# Swapping side chains on a minibinder for UmuD

The target is the error-prone repair protein UmuD from Microvirgula.

Target sequence: MPDAPRVAIPLAGVSVRAGLPSPAADFESEQLDLNDYLLRDAPSTIMYRVKGLSMIGCGIDEGDLLVIDRKLEAGHNDIVLAEIPGEGATVKRLYRKGGRVALLPENPDFEPMEFCGEQELLLVGVVTGCIKKFR

Starting minibinder: MSYVDRLELAFLQVYRERKARLERENPGSARRRRIFRQILNRVENALQSIQNNPYSEEEQFRRFERAMRRLMRRFPGVVDEEFFERFVRLLQ

Co-folded model of the target and the binder:
Amino acid sequence: MPDAPRVAIPLAGVSVRAGLPSPAADFESEQLDLNDYLLRDAPSTIMYRVKGLSMIGCGIDEGDLLVIDRKLEAGHNDIVLAEIPGEGATVKRLYRKGGRVALLPENPDFEPMEFCGEQELLLVGVVTGCIKKFR
Amino acid sequence: MSYVDRLELAFLQVYRERKARLERENPGSARRRRIFRQILNRVENALQSIQNNPYSEEEQFRRFERAMRRLMRRFPGVVDEEFFERFVRLLQ
Repeated sequence: MPDAPRVAIPLAGVSVRAGLPSPAADFESEQLDLNDYLLRDAPSTIMYRVKGLSMIGCGIDEGDLLVIDRKLEAGHNDIVLAEIPGEGATVKRLYRKGGRVALLPENPDFEPMEFCGEQELLLVGVVTGCIKKFR
Repeated sequence: MSYVDRLELAFLQVYRERKARLERENPGSARRRRIFRQILNRVENALQSIQNNPYSEEEQFRRFERAMRRLMRRFPGVVDEEFFERFVRLLQ
């Protein structure tokens, strides 16, 4: 059985407006495979469905599909997927600076989660992409 | 509509009713507003985990019920037995 096929999709070479070049010209000049574009490393990647509204301030909405890299080292200000023992799972902005470790929502209706140290939370991975479908 | 969405909608309906009542009784309490935000965080955490695991509806309910019991212990002034009973009725 072959691996999943690559699907080359034309990348438009100019701003979208009236009078765009023909699709055939675009197809020949630049190609984009969505897996290559979205995935830093496919074996380390999982997809994760967003529930809730705590990240709407950075454009992550309910029902969005997140691209999460489980092997990328999370840094300060990365968006991460974390497990909180006894609490569940969360997608938040990681604050890790000056001895403070926190998971920050991007919505003022939600409260930051504070930690005494990194051992109190399990970082599952770094969010590297967010996919919205309108249709 | 998925079952996890039904859990969320039922909870939020009761939550909004309770929040409105408590806001009328003691307007402008910063402590209570922080409690409301903490409740939403914990509910989102539970629902996020439930949504992304292959649990049956029965397992989803049990896990959400455990989360609600934790809320009842931590924030009994907002999430109490009356709250839980109304939630169950709406879910049915």

All structures and effects described here were predicted by computer, and none was measured in an experiment.

## Along the binder's second helix

The first step, Q38N in the binder's helix 2, made no real difference in silico. Q38 had rested against the target's E111, and the shorter asparagine only grazed it, which suggests that this contact contributed little. The starting design remained the current lead.

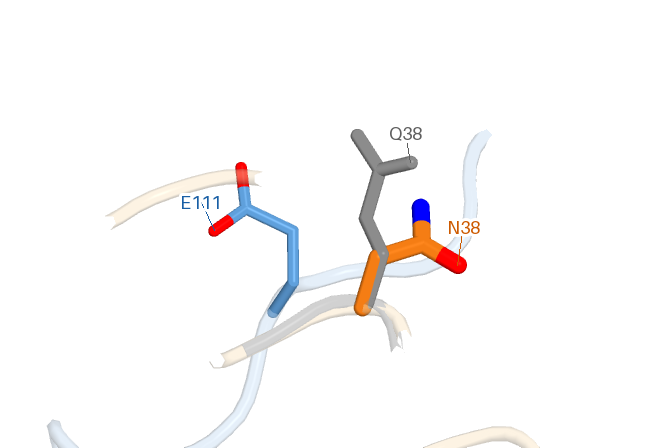
Q38N beside target E111, with the old side chain in gray, the new one in orange and the target in blue. Only one of the repeated predictions is pictured each time, with dashes for its possible hydrogen bonds; the text follows the consensus of the predictions, so the two can differ.

With L47F, further along the same helix, the modelled interface deteriorated. The leucine had lain against target K51, whereas the phenylalanine variant could not be placed reliably on the target. A rigid ring may have been awkward beside that lysine, though without a dependable model this was a guess.

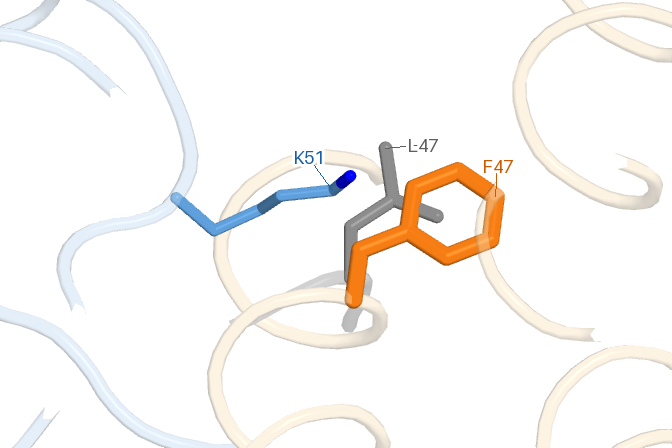
L47F next to target K51.

N45D underperformed by a wide margin. N45 had hydrogen-bonded to target T90, and its backbone to that of target A89. Aspartate is nearly the same shape as asparagine, but it brings a negative charge and gives up the amide's hydrogen-bond donor. The variant had no trustworthy binding mode, perhaps because this spot could not accommodate the charge.

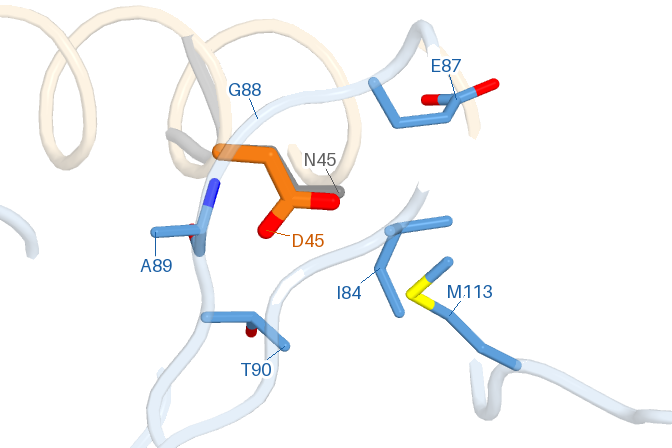
N45D laid onto the earlier design's pose, with target I84, E87, A89, T90 and M113.

Next came R37Y, and the modelled interface deteriorated sharply. The arginine had stretched across target D109, F110 and E111, forming a salt bridge with E111. The tyrosine variant's position was uncertain, but a long, positive side chain suits such an acidic stretch, and a neutral ring could not have replaced the salt bridge.

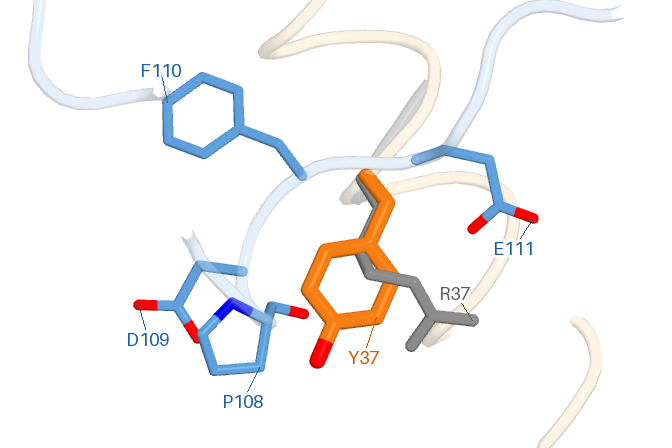
R37Y overlaid on the earlier pose, near target P108, D109, F110 and E111.

Q48Y also fell far short of the current lead in silico. The binder's Q48 had touched target Y48, K51 and A89 and hydrogen-bonded to the K51 backbone. No convincing complex emerged with tyrosine, so it was unclear which of its features had caused the trouble.

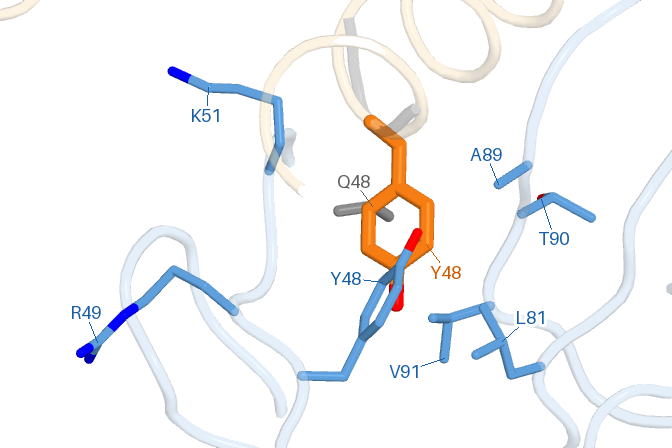
Q48Y placed on the earlier pose, among target Y48, K51, L81, A89 and V91.

The swap N41Y underperformed heavily. N41 had nestled against target F110 and E111 and made a hydrogen bond to the E111 backbone. Such a bond needs a side chain of the right reach, and the much larger tyrosine probably did not fit, although its placement was too uncertain to tell. The starting design was still the current lead.

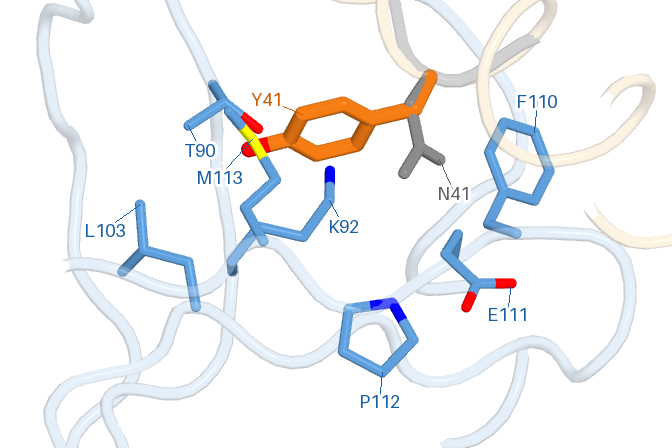
N41Y superimposed on the earlier pose, with target T90, K92, F110, E111 and M113.

## Positions 45 and 47, facing target M113 and K51

N45I outperformed the starting design in silico. The hydrogen bonds to target A89 and T90 disappeared, and isoleucine settled against target E87, G88 and M113. Elsewhere, binder Q48 lost touch with target A89, binder S49 with target G88, and binder Q51 gave up its bond to the target's R49 backbone. A gain despite those losses, together with the aspartate result, suggested that this site preferred nonpolar packing to polar or charged groups. N45I was carried forward.

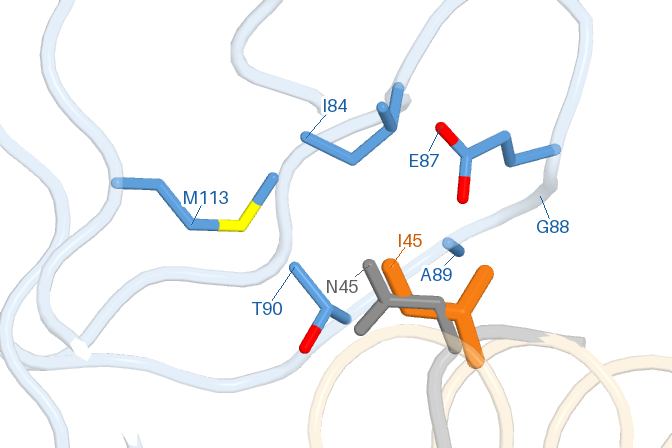
N45I among target I84, E87, G88, A89, T90 and M113.

Adding L47E improved the modelled interface again, and this variant became the current lead. By now the leucine only brushed target K51, and the glutamate did no more. Farther away, binder R70 in helix 3 gained a hydrogen bond to the target's G86 backbone and contact with E87, while binder E8 stopped packing against K51. A negative charge near a lysine might help, but no salt bridge appeared at position 47, and its contacts did not explain the gain.

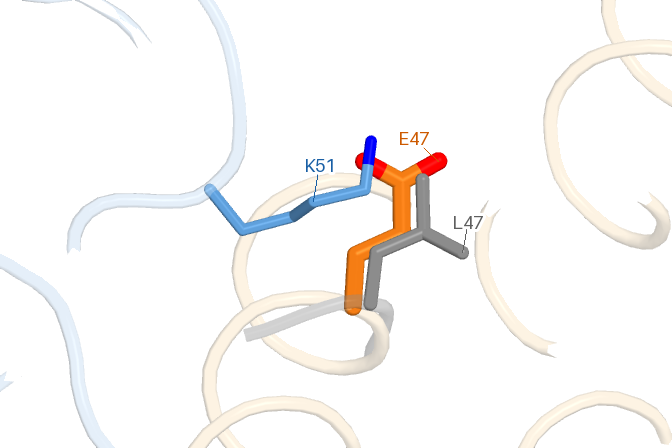
L47E alongside target K51.

At the same position, E47Y underperformed badly. Tyrosine pressed against target K51, which the glutamate had hardly reached, so closer contact was no benefit in itself. As with phenylalanine earlier, an aromatic ring seemed unwelcome here, and E47 stayed.

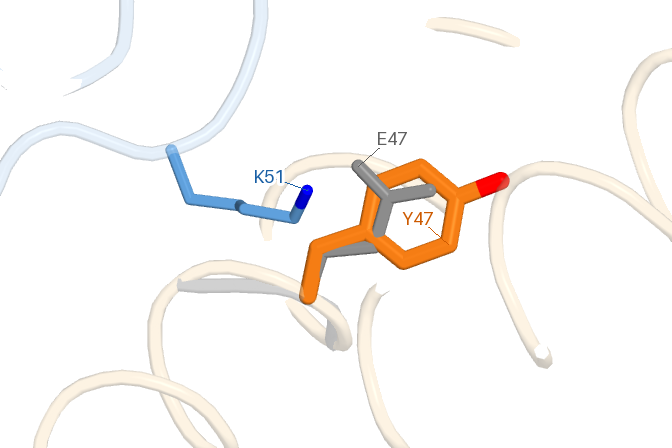
E47Y beside target K51.

## Helix 2 against the target's strands and neighboring loops

The modelled interface deteriorated steeply with Q48E. In the current lead, Q48 hydrogen-bonded to the backbones of target K51 and V91. Glutamate kept the V91 bond and the packing against K51, lost the K51 backbone bond, and found new hydrogen bonds to target Y48 and T90. These may have been too little compensation for tucking a charge into a partly nonpolar site.

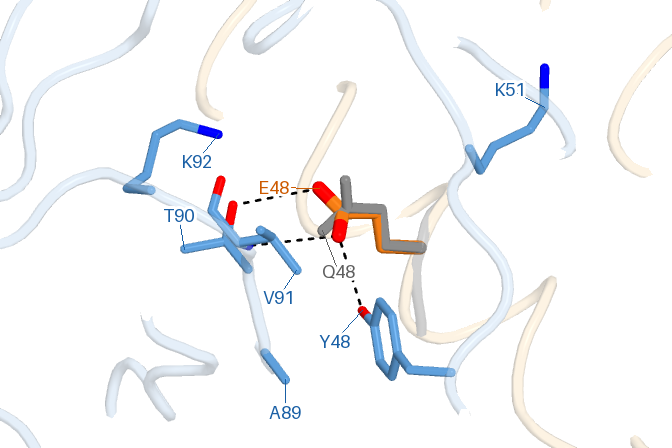
Q48E with target Y48, K51, A89, T90, V91 and K92.

E44N, too, left the design far behind the current lead in silico. E44 had been richly connected: it lay against target G52, S54 and F110, hydrogen-bonded to the L53 and S54 backbones and the S54 side chain, and formed a salt bridge with K92. The variant yielded no reliable complex. Shorter and neutral, asparagine probably could not sustain a network built around a carboxylate.

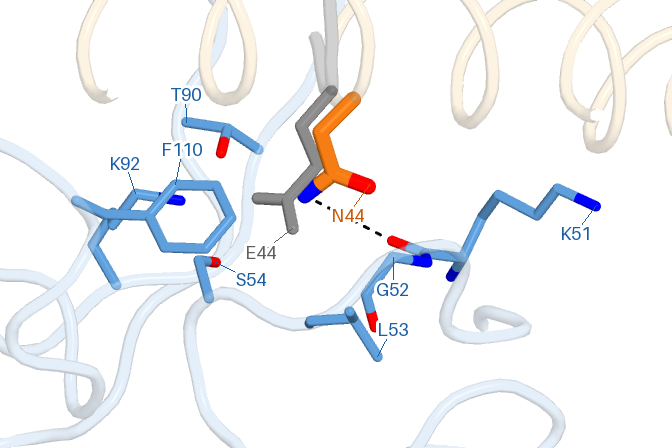
E44N laid onto the earlier pose, near target G52, L53, S54, K92 and F110.

N52W performed about level with the current lead in silico. Like the asparagine, tryptophan touched target Y48 and bonded to the R49 backbone, and it traded packing on R49 for target L81, A89 and V91. Binder E47, Q48 and S49 gained contacts, while binder V4 and Q51 lost some. The position evidently had room for a large ring but showed no net benefit, so N52 was kept.

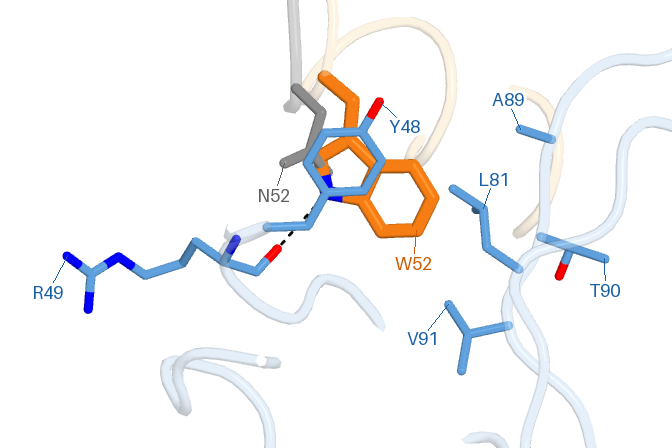
N52W against target Y48, R49, L81, A89 and V91.

The conservative swap E47D caused a large deterioration in the modelled interface. Aspartate sat against target K51 more than glutamate had, and binder Q51 regained its bond to the target's R49 backbone, neither of which accounted for the drop. Negative charge alone was clearly insufficient. Side-chain length may have mattered, as may aspartate's weaker tendency to form a helix.

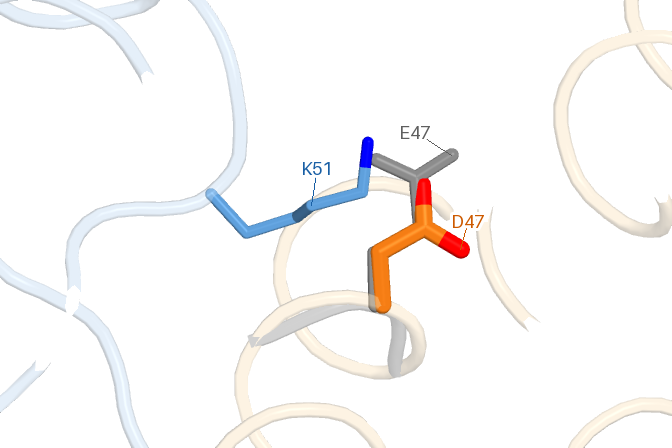
E47D next to target K51.

N41Q underperformed severely. The asparagine had still been touching target E111 and bonding to its backbone, whereas the glutamine variant had no well-defined position on the target. Glutamine offers the same amide one carbon farther out. Taken with N41Y, this pointed to a tight spot that needed asparagine's short reach.

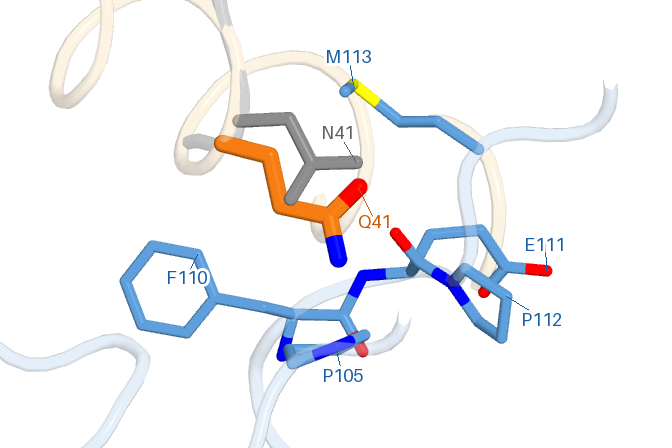
N41Q overlaid on the earlier pose, with target P105, F110, E111, P112 and M113.

With Q48F, the modelled interface improved. Glutamine's bonds to the target's K51 and V91 backbones gave way to a ring packed against target Y48, L81, A89 and V91. This largely hydrophobic patch on the strands plausibly suited a nonpolar ring better than an amide or a charge. Tyrosine's earlier poor showing might reflect its extra hydroxyl, but it was tried before N45I and L47E, so the comparison was imperfect. Q48F joined those swaps in the current lead.

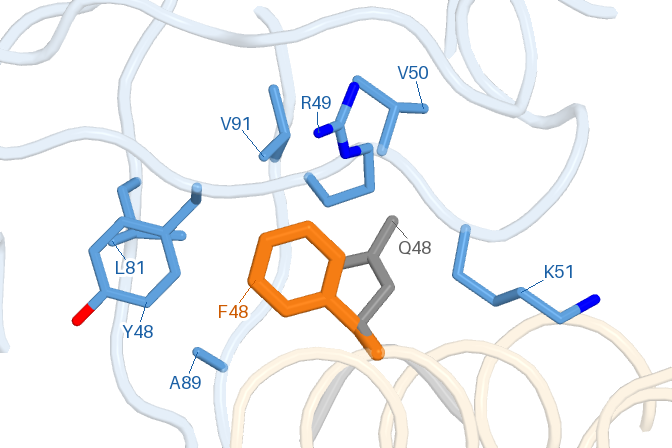
Q48F among target Y48, K51, L81, A89 and V91.

## The interface around target K51 and Y48

In the binder's helix 1, D5G underperformed in silico. D5 had formed a salt bridge with target K51 while sitting near the like-charged target E62. Glycine made no lasting contact, and new packing by binder N41 on target F110 and binder E47 on K51 did not make up the difference. The cost could have come from losing a partner for K51, or from glycine loosening the helix.

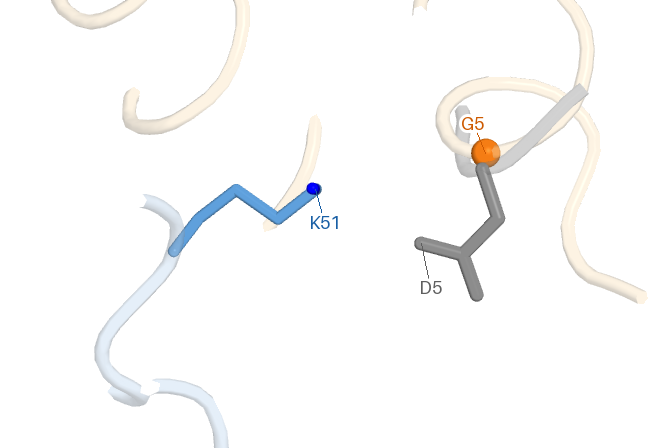
D5G near target K51.

Back in helix 2, the modelled interface deteriorated with N52R. Arginine stayed against target Y48 and reached a salt bridge with target E83, but lost asparagine's packing on R49 and its bond to that backbone. Binder E47 and Q51 gained contacts, yet binder R42, I45 and F48 lost their packing on target E87, I84 and V91, respectively. The new salt bridge apparently did not repay these losses, which included the backbone bond that tryptophan had preserved.

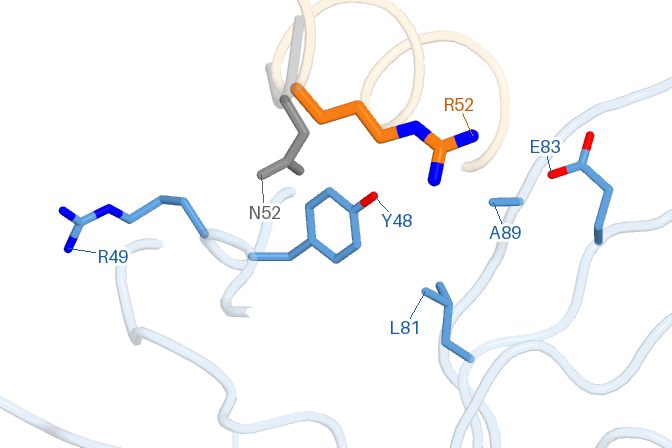
N52R with target Y48, R49, L81, E83 and A89.

D5N left the modelled interface essentially unchanged. A hydrogen bond to target K51 replaced the salt bridge, and the like-charge pairing with target E62 went away, so the effects may have cancelled. Considered alongside glycine, this suggested that a polar side chain was useful here but its charge was optional. D5 was retained.

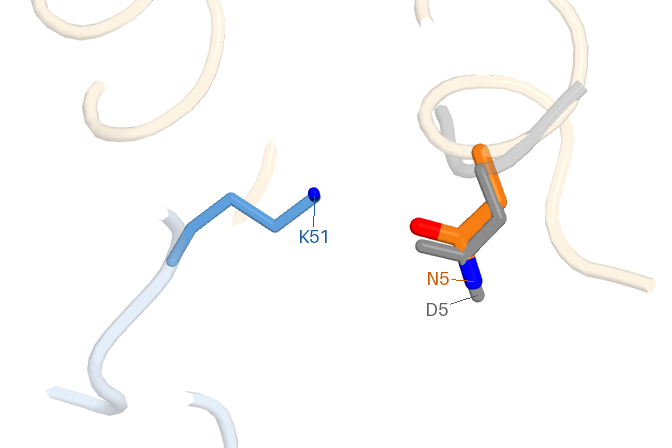
D5N beside target K51.

## The whole interface

The best design overall carried N45I + L47E + Q48F. It far outperformed the starting design in silico, and its interface was predicted with confidence.

Final minibinder: MSYVDRLELAFLQVYRERKARLERENPGSARRRRIFRQILNRVEIAEFSIQNNPYSEEEQFRRFERAMRRLMRRFPGVVDEEFFERFVRLLQ

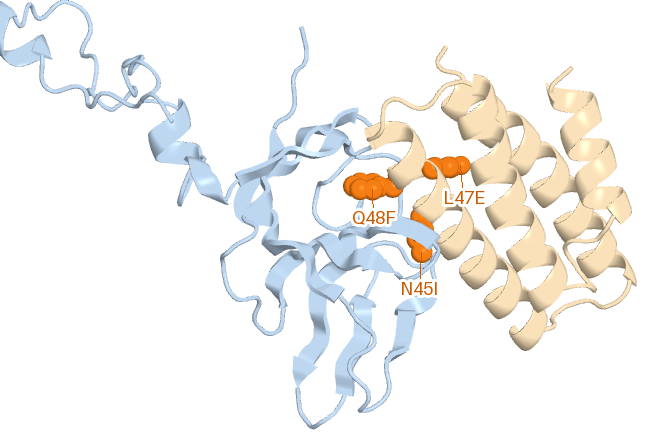
The final complex, with the target in pale blue, the binder in pale orange and the side chains that differ from the start as orange spheres.

Against UmuD, the predictions favor a helix that combines nonpolar packing with precisely placed polar groups. On the nonpolar side, they favor isoleucine at binder position 45, against target I84, E87, G88 and M113, and phenylalanine at 48, against target Y48, L81, A89 and V91. On the polar side, they favor keeping binder R37 paired with target E111, the short N41 amide on the E111 backbone, and the E44 carboxylate engaging target L53, S54 and K92.

At the margins, the models prefer glutamate at binder position 47, for reasons the contacts left open. They also favor a polar partner for target K51 at position 5, either aspartate or asparagine, and a residue at 52 that keeps the bond to the target's R49 backbone, as asparagine and tryptophan did. Position 38 accepted either amide.

The predictions argue against acidic residues at binder positions 45 and 48, tyrosine at 37 or 48, larger side chains at 41, asparagine at 44, aromatic rings or aspartate at 47, glycine at 5 and arginine at 52. Even chemically modest swaps proved costly in the models, so a side chain's reach deserves as much attention as its chemical class.